A glutamate on a loop of the target, a DUF1801 domain-containing protein from Enterococcus, is cradled in hydrogen bonds by the starting nanobody. Nearby, the target's strands offer a largely hydrophobic surface.

The target sequence is: MNSEKSYTQIKQLIEQETNQAGKSFTVGKFTGIGWLFIQHSPEEPASPLIAVKQYAKTVNIYVPIDENEPPLVEQYAQIFGKSNLGKTCIRISSLTPTRLDALKALVQKIKREAEQSA

The starting nanobody is: EVQLVESGGGLVQPGGSLRLSCAASGFNFFGTFMSWVRQAPGKGLEWVAVISSKGSYIDYVDSVKGRFTISRDNAKKSLYLQMNSLRAEDTAVYYCARIVSMFIEFYNSPDVRGQGTLVTVSS

All structures and binding effects here come from computational prediction, not laboratory measurement. Residues are numbered sequentially along each chain, without an antibody numbering scheme.

That glutamate is target Glu67, held by the binder's CDR2 loop. CDR3 covers the surface around target Tyr62 and reaches target Lys87 and Thr88. Each round makes substitutions in the current lead, initially the starting nanobody.

If glutamine in place of Glu105 in CDR3 were adopted, would it be worth keeping? No, predicted binding declines. The glutamate hydrogen-bonds to target Thr88 and the backbone of Lys87 and Thr88, whereas the variant cannot be placed reliably. Glutamine is similar in size but neutral, which suggests that this target loop prefers a charged acceptor.

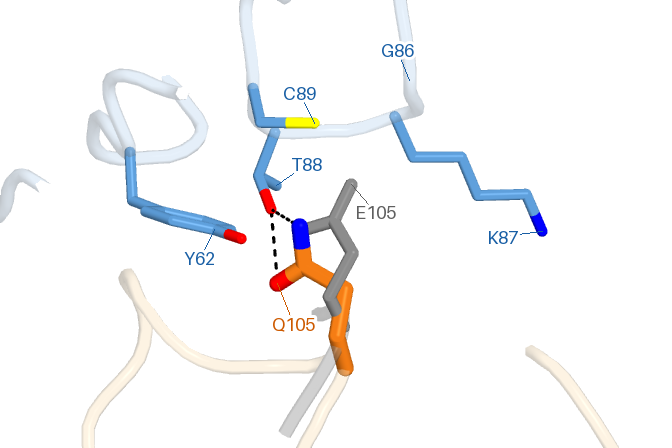
Glutamine (orange) in place of Glu105 (gray), with target Lys87, Thr88 and Cys89 in blue. Throughout, dashed lines are the polar contacts of just the one model drawn; only those that persist from model to model count as bonds in the text.

Would leucine in place of Val100 and tyrosine in place of Ser109, both in CDR3, help or hurt? They help predicted binding, and the variant becomes the current lead. Valine only grazes target Ser47, while leucine rests against His40. Serine has no lasting partner, while tyrosine lies against target Val27, Lys29 and Phe30. Either larger side chain could contribute by burying more surface.

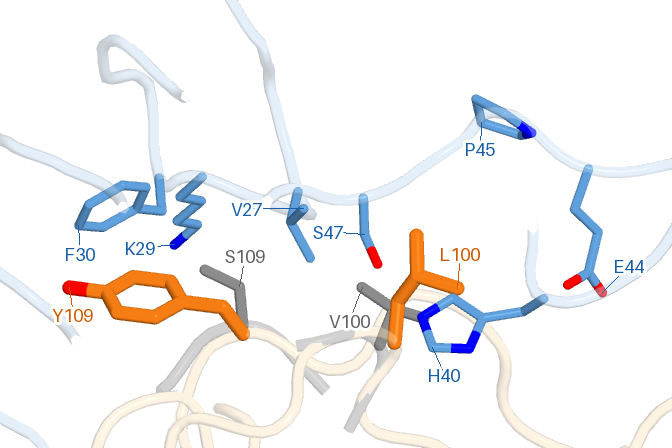
Leucine in place of Val100 and tyrosine in place of Ser109 near target Val27, Phe30 and His40, with the old binder overlaid on the new pose.

Is affinity gained or lost with lysine in place of Phe27 in CDR1 and histidine in place of Leu100? Predicted affinity falls, so both are dropped. Binder position 27 trades a glancing touch on target Glu44 for a salt bridge with Glu43. Histidine hydrogen-bonds to target Ser47, giving up leucine's contact with His40. The binder also shifts, taking its Phe103 off target Leu49 and Ile50, so the new polar contacts may not repay the disturbed packing.

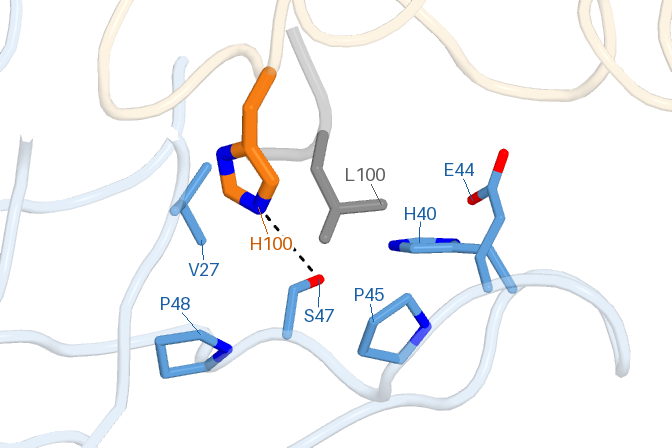
Histidine in place of Leu100, with target His40 and Ser47.

Would alanine in place of Gly55 in CDR2 and isoleucine in place of Phe103 in CDR3 be worth keeping? Not especially; modelled binding barely changes, and the current lead stays. Alanine loses glycine's backbone hydrogen bond to target Glu67, and isoleucine keeps only target Tyr62 and Val63 from the ring's broad footprint. A new backbone hydrogen bond between binder Met102 and target Ile65 may partly compensate.

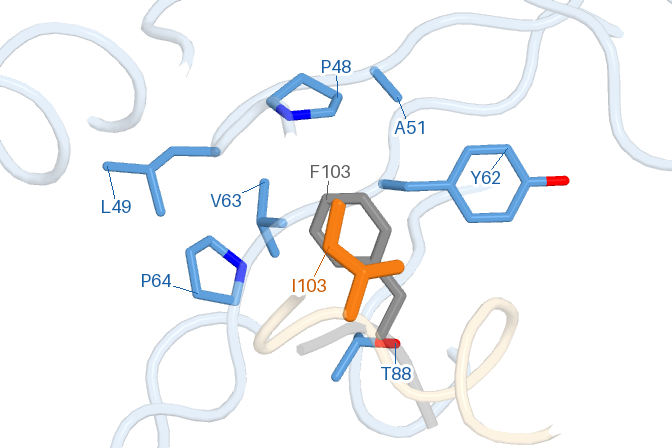
Isoleucine in place of Phe103, with target Pro48, Tyr62 and Val63.

Does isoleucine in place of Gly31 in CDR1 help or hurt? It helps in the prediction and is carried forward. Neither residue touches the target consistently at this stage, although binder Met102 gains contact with target Leu49. Replacing a flexible glycine might steady the loop, but the contacts do not establish the cause.

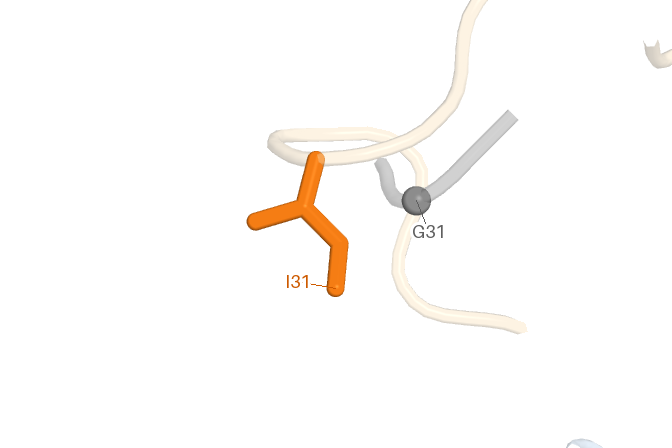
Isoleucine in place of Gly31, with no target residue near enough to draw.

With glycine in place of Ser101 and aspartate in place of Tyr109, both in CDR3, does affinity rise or fall? Computed affinity falls sharply, and neither is kept. Ser101 has no regular target partner, Tyr109 now rests on target Gly28, and the variant has no dependable placement. A looser loop, the exchange of a ring for a charge, or both could be responsible.

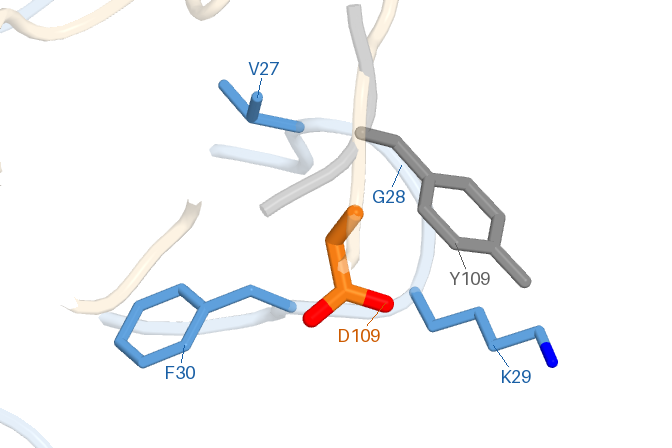
Aspartate in place of Tyr109, with target Val27, Gly28, Lys29 and Phe30.

Are tryptophan in place of Phe103 and serine in place of Glu105 worth adopting? No, predicted binding weakens. Phenylalanine rests on target Tyr62 in this comparison, while tryptophan also reaches residues including Phe25, Pro48 and Ala51 and hydrogen-bonds to the Leu49 backbone. Serine, however, loses the glutamate's hydrogen bonds to target Lys87 and Thr88. That loss may outweigh the added packing, though tryptophan is not tested alone.

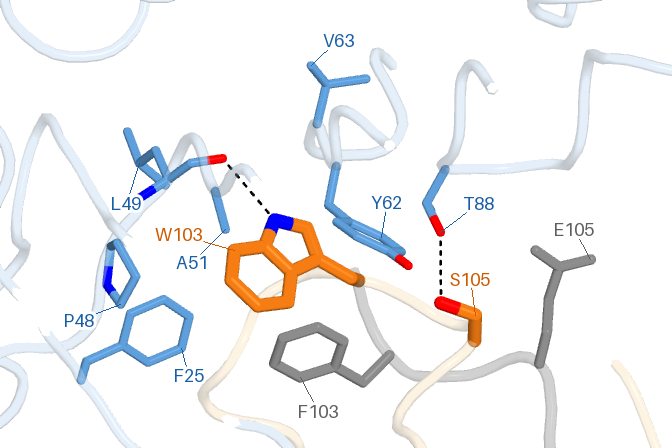
Tryptophan in place of Phe103 and serine in place of Glu105, with target Leu49, Tyr62 and Thr88.

Would aspartate in place of Tyr57 in CDR2 and tryptophan in place of Tyr107 in CDR3 help or hurt? They hurt modelled binding badly and are discarded. Tyr57 lies against target Lys87, Tyr107 has no persistent contact, and the variant's position is uncertain. Although aspartate complements lysine's charge, it probably cannot replace a ring's packing. The bulkier tryptophan might also disturb CDR3.

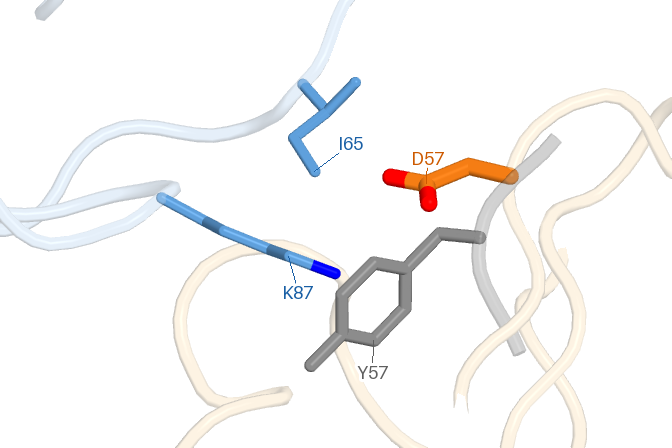
Aspartate in place of Tyr57, with target Ile65 and Lys87.

Does CDR2 with phenylalanine in place of Lys54 and asparagine in place of Tyr57 bring a gain or a loss? It brings a large loss of predicted affinity, so the current lead stands. Lys54 lies against target Glu67 and bonds to it through the backbone, while Tyr57 covers target Lys87. No convincing complex emerges for the variant. Removing Tyr57 again accompanies a steep decline, suggesting that its ring matters, although neither round isolates it.

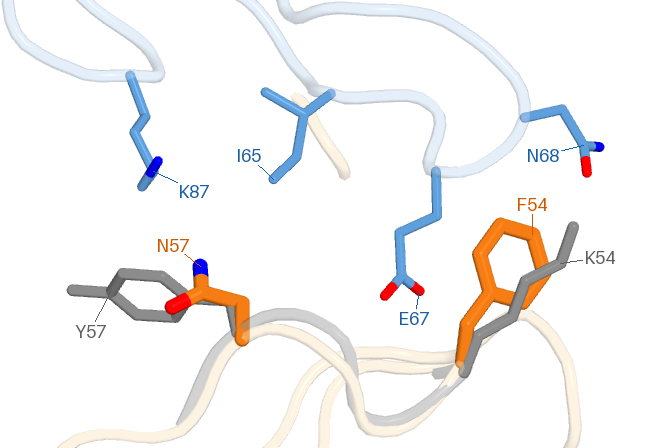
Phenylalanine in place of Lys54 and asparagine in place of Tyr57, overlaid on the earlier pose beside target Glu67 and Lys87.

Would serine in place of Val112 in CDR3 be worth keeping? No, computed binding declines. Neither residue holds a contact with the target, so the interface offers no explanation. Valine may help support the base of the loop.

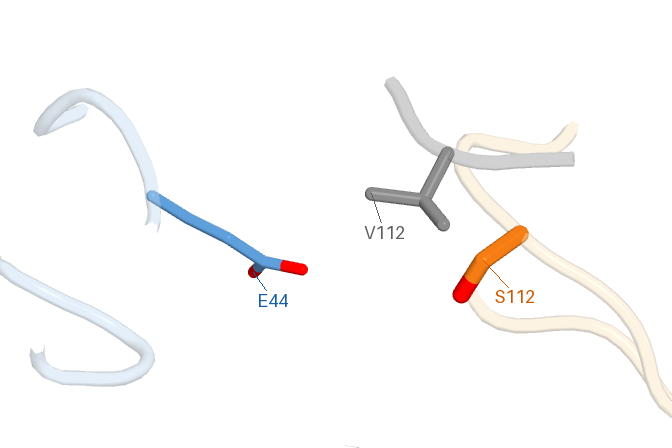
Serine in place of Val112, with target Glu44.

Do valine in place of Ser53 in CDR2 and valine in place of Ile104 in CDR3 help or hurt? They help predicted binding, and both enter the current lead. Binder position 53 keeps its backbone hydrogen bond to target Glu67. Val104 retains isoleucine's packing on target Ile65 and Thr88, adding Lys87 and a backbone hydrogen bond to Thr88. The backbone of binder Leu100 also bonds to target Ser47. The shorter side chain at 104 may let CDR3 settle closer, but the credit cannot be divided.

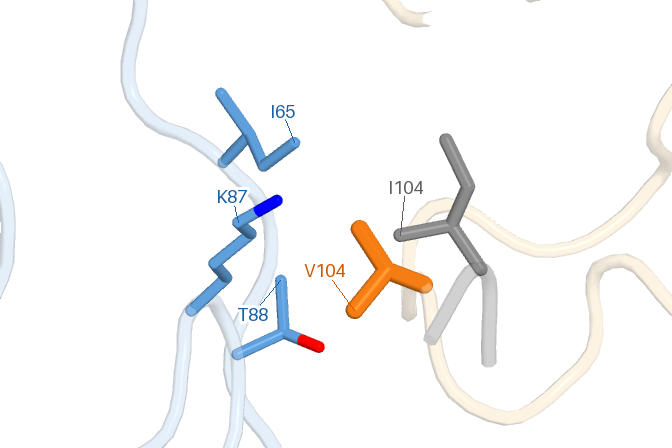
Valine in place of Ile104, with target Ile65, Lys87 and Thr88.

Is affinity gained or lost with arginine in place of Ser52 in CDR2 and tyrosine in place of Phe106 in CDR3? Much of the predicted affinity is lost, and both are rejected. Ser52 hydrogen-bonds to target Glu67, and Phe106 sits against target Phe25, Val27 and Phe30. The variant yields no trustworthy structure of the complex. Arginine may crowd the glutamate despite its opposite charge, and tyrosine's hydroxyl may suit the nonpolar patch poorly.

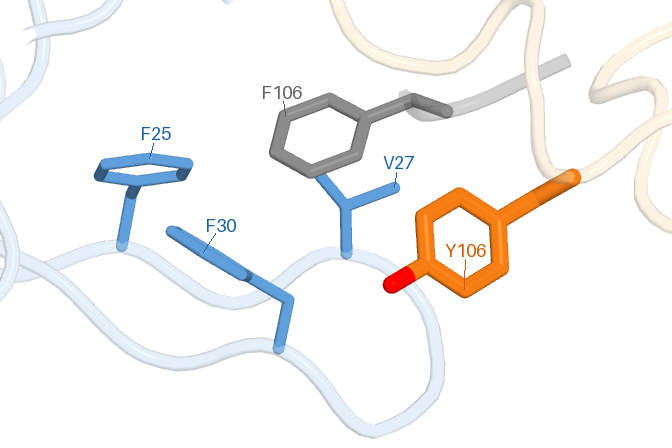
Tyrosine in place of Phe106, overlaid on the earlier pose beside target Phe25, Val27 and Phe30.

If leucine in place of Phe33 in CDR1 and threonine in place of Ile58 in CDR2 were adopted, would they be worth keeping? Yes, modelled binding improves, and both are carried forward. Leucine gives up phenylalanine's contact with target Ile65, and position 58 has no stable target contact either way. Binder Tyr109 gains target Lys29, but binder Lys54 and Leu100 lose contacts. These changes do not readily explain the improvement.

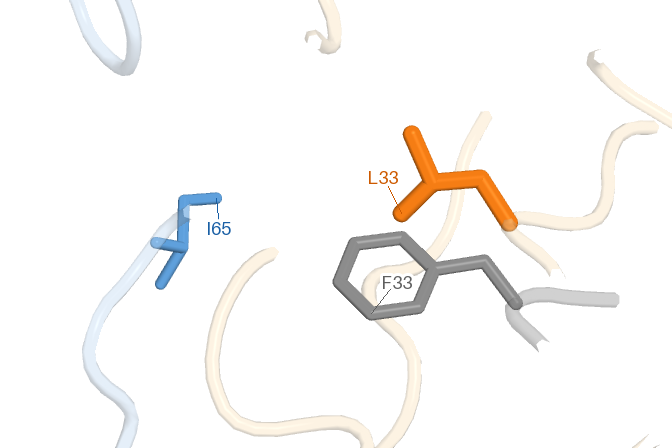
Leucine in place of Phe33, with target Ile65.

Would asparagine in place of Phe27 help or hurt? It hurts predicted binding severely and is not kept. Both residues merely brush the target near Ser41, yet binder Asn28 and Thr32 lose their hydrogen bonds to target His40, and binder Met102 leaves target Ile38. The phenylalanine probably supports the shape of CDR1, which would also fit the earlier decline with lysine here.

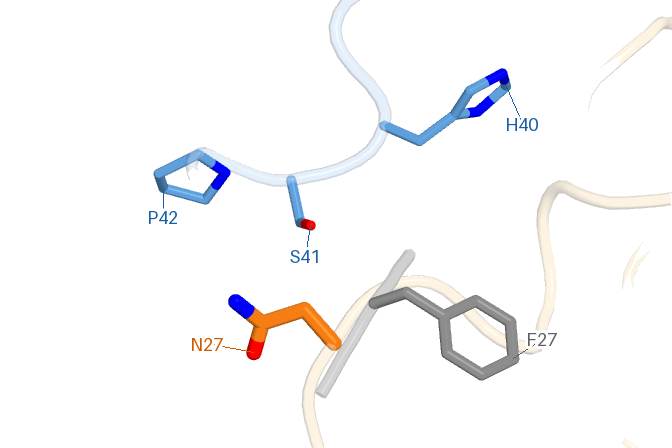
Asparagine in place of Phe27, with target His40, Ser41 and Pro42.

With valine in place of Gly26 in CDR1 and arginine in place of Glu105, does affinity rise or fall? It is predicted to fall, leaving the current lead unchanged. Position 26 skims target Ser41 either way. Arginine lies against target Phe30 and Tyr62, abandoning the glutamate's hydrogen bonds to Lys87, Thr88 and Cys89. This fits a preference for a carboxylate at 105, although the valine may contribute.

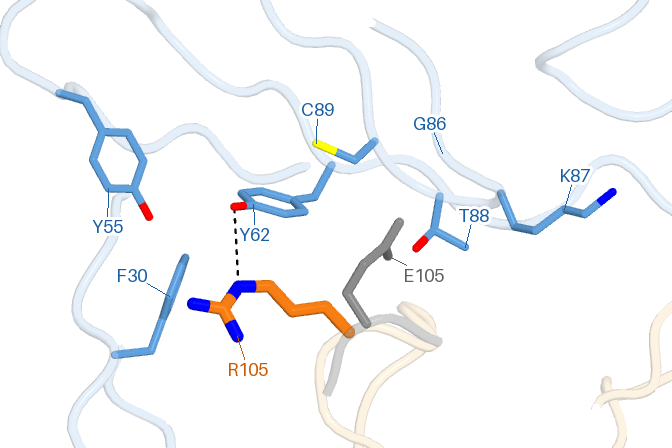
Arginine in place of Glu105, with target Phe30, Tyr62, Lys87 and Thr88.

The best design overall carries Ile31, Leu33, Val53, Thr58, Leu100, Val104 and Tyr109. It is predicted to bind far better than the starting nanobody, with moderate confidence in the modelled interface.

Its sequence is: EVQLVESGGGLVQPGGSLRLSCAASGFNFFITLMSWVRQAPGKGLEWVAVISVKGSYTDYVDSVKGRFTISRDNAKKSLYLQMNSLRAEDTAVYYCARILSMFVEFYNYPDVRGQGTLVTVSS

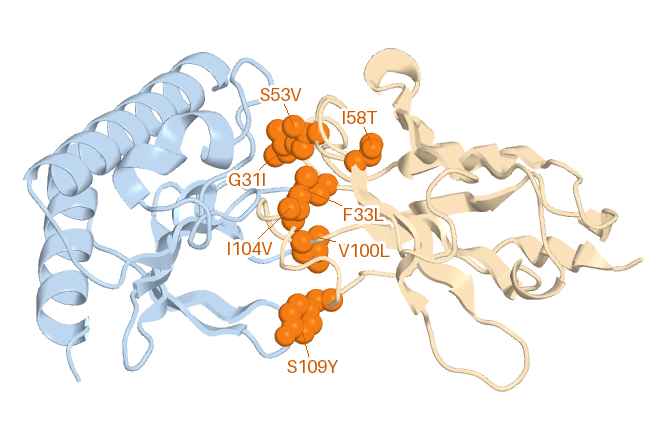
The final complex, with the target pale blue, the binder pale orange and side chains that differ from the start as orange spheres.

The predictions favor a binder whose CDR3 presents glutamate at 105 to the target backbone from Lys87 to Cys89, surrounded by hydrophobic packing. Binder Phe103 covers the surface around target Tyr62, though isoleucine is tolerated there in one pairing. Compact Val104 fits against target Thr88, while aromatic Phe106 and Tyr109 cover the stretch from target Val27 to Phe30. In CDR2, the favored arrangement holds target Glu67 with backbone groups and small hydroxyl side chains at 52 and 56, and sets Tyr57 against target Ile65 and Lys87. CDR1 adds hydrogen bonds to target His40.

The predictions argue against neutralizing or reversing the charge at binder position 105 and, on evidence from paired substitutions, against small polar residues at 57 or 109 and arginine at 52 combined with tyrosine at 106. They also favor keeping binder Phe27 and Val112 hydrophobic, even though these make little or no contact with the target.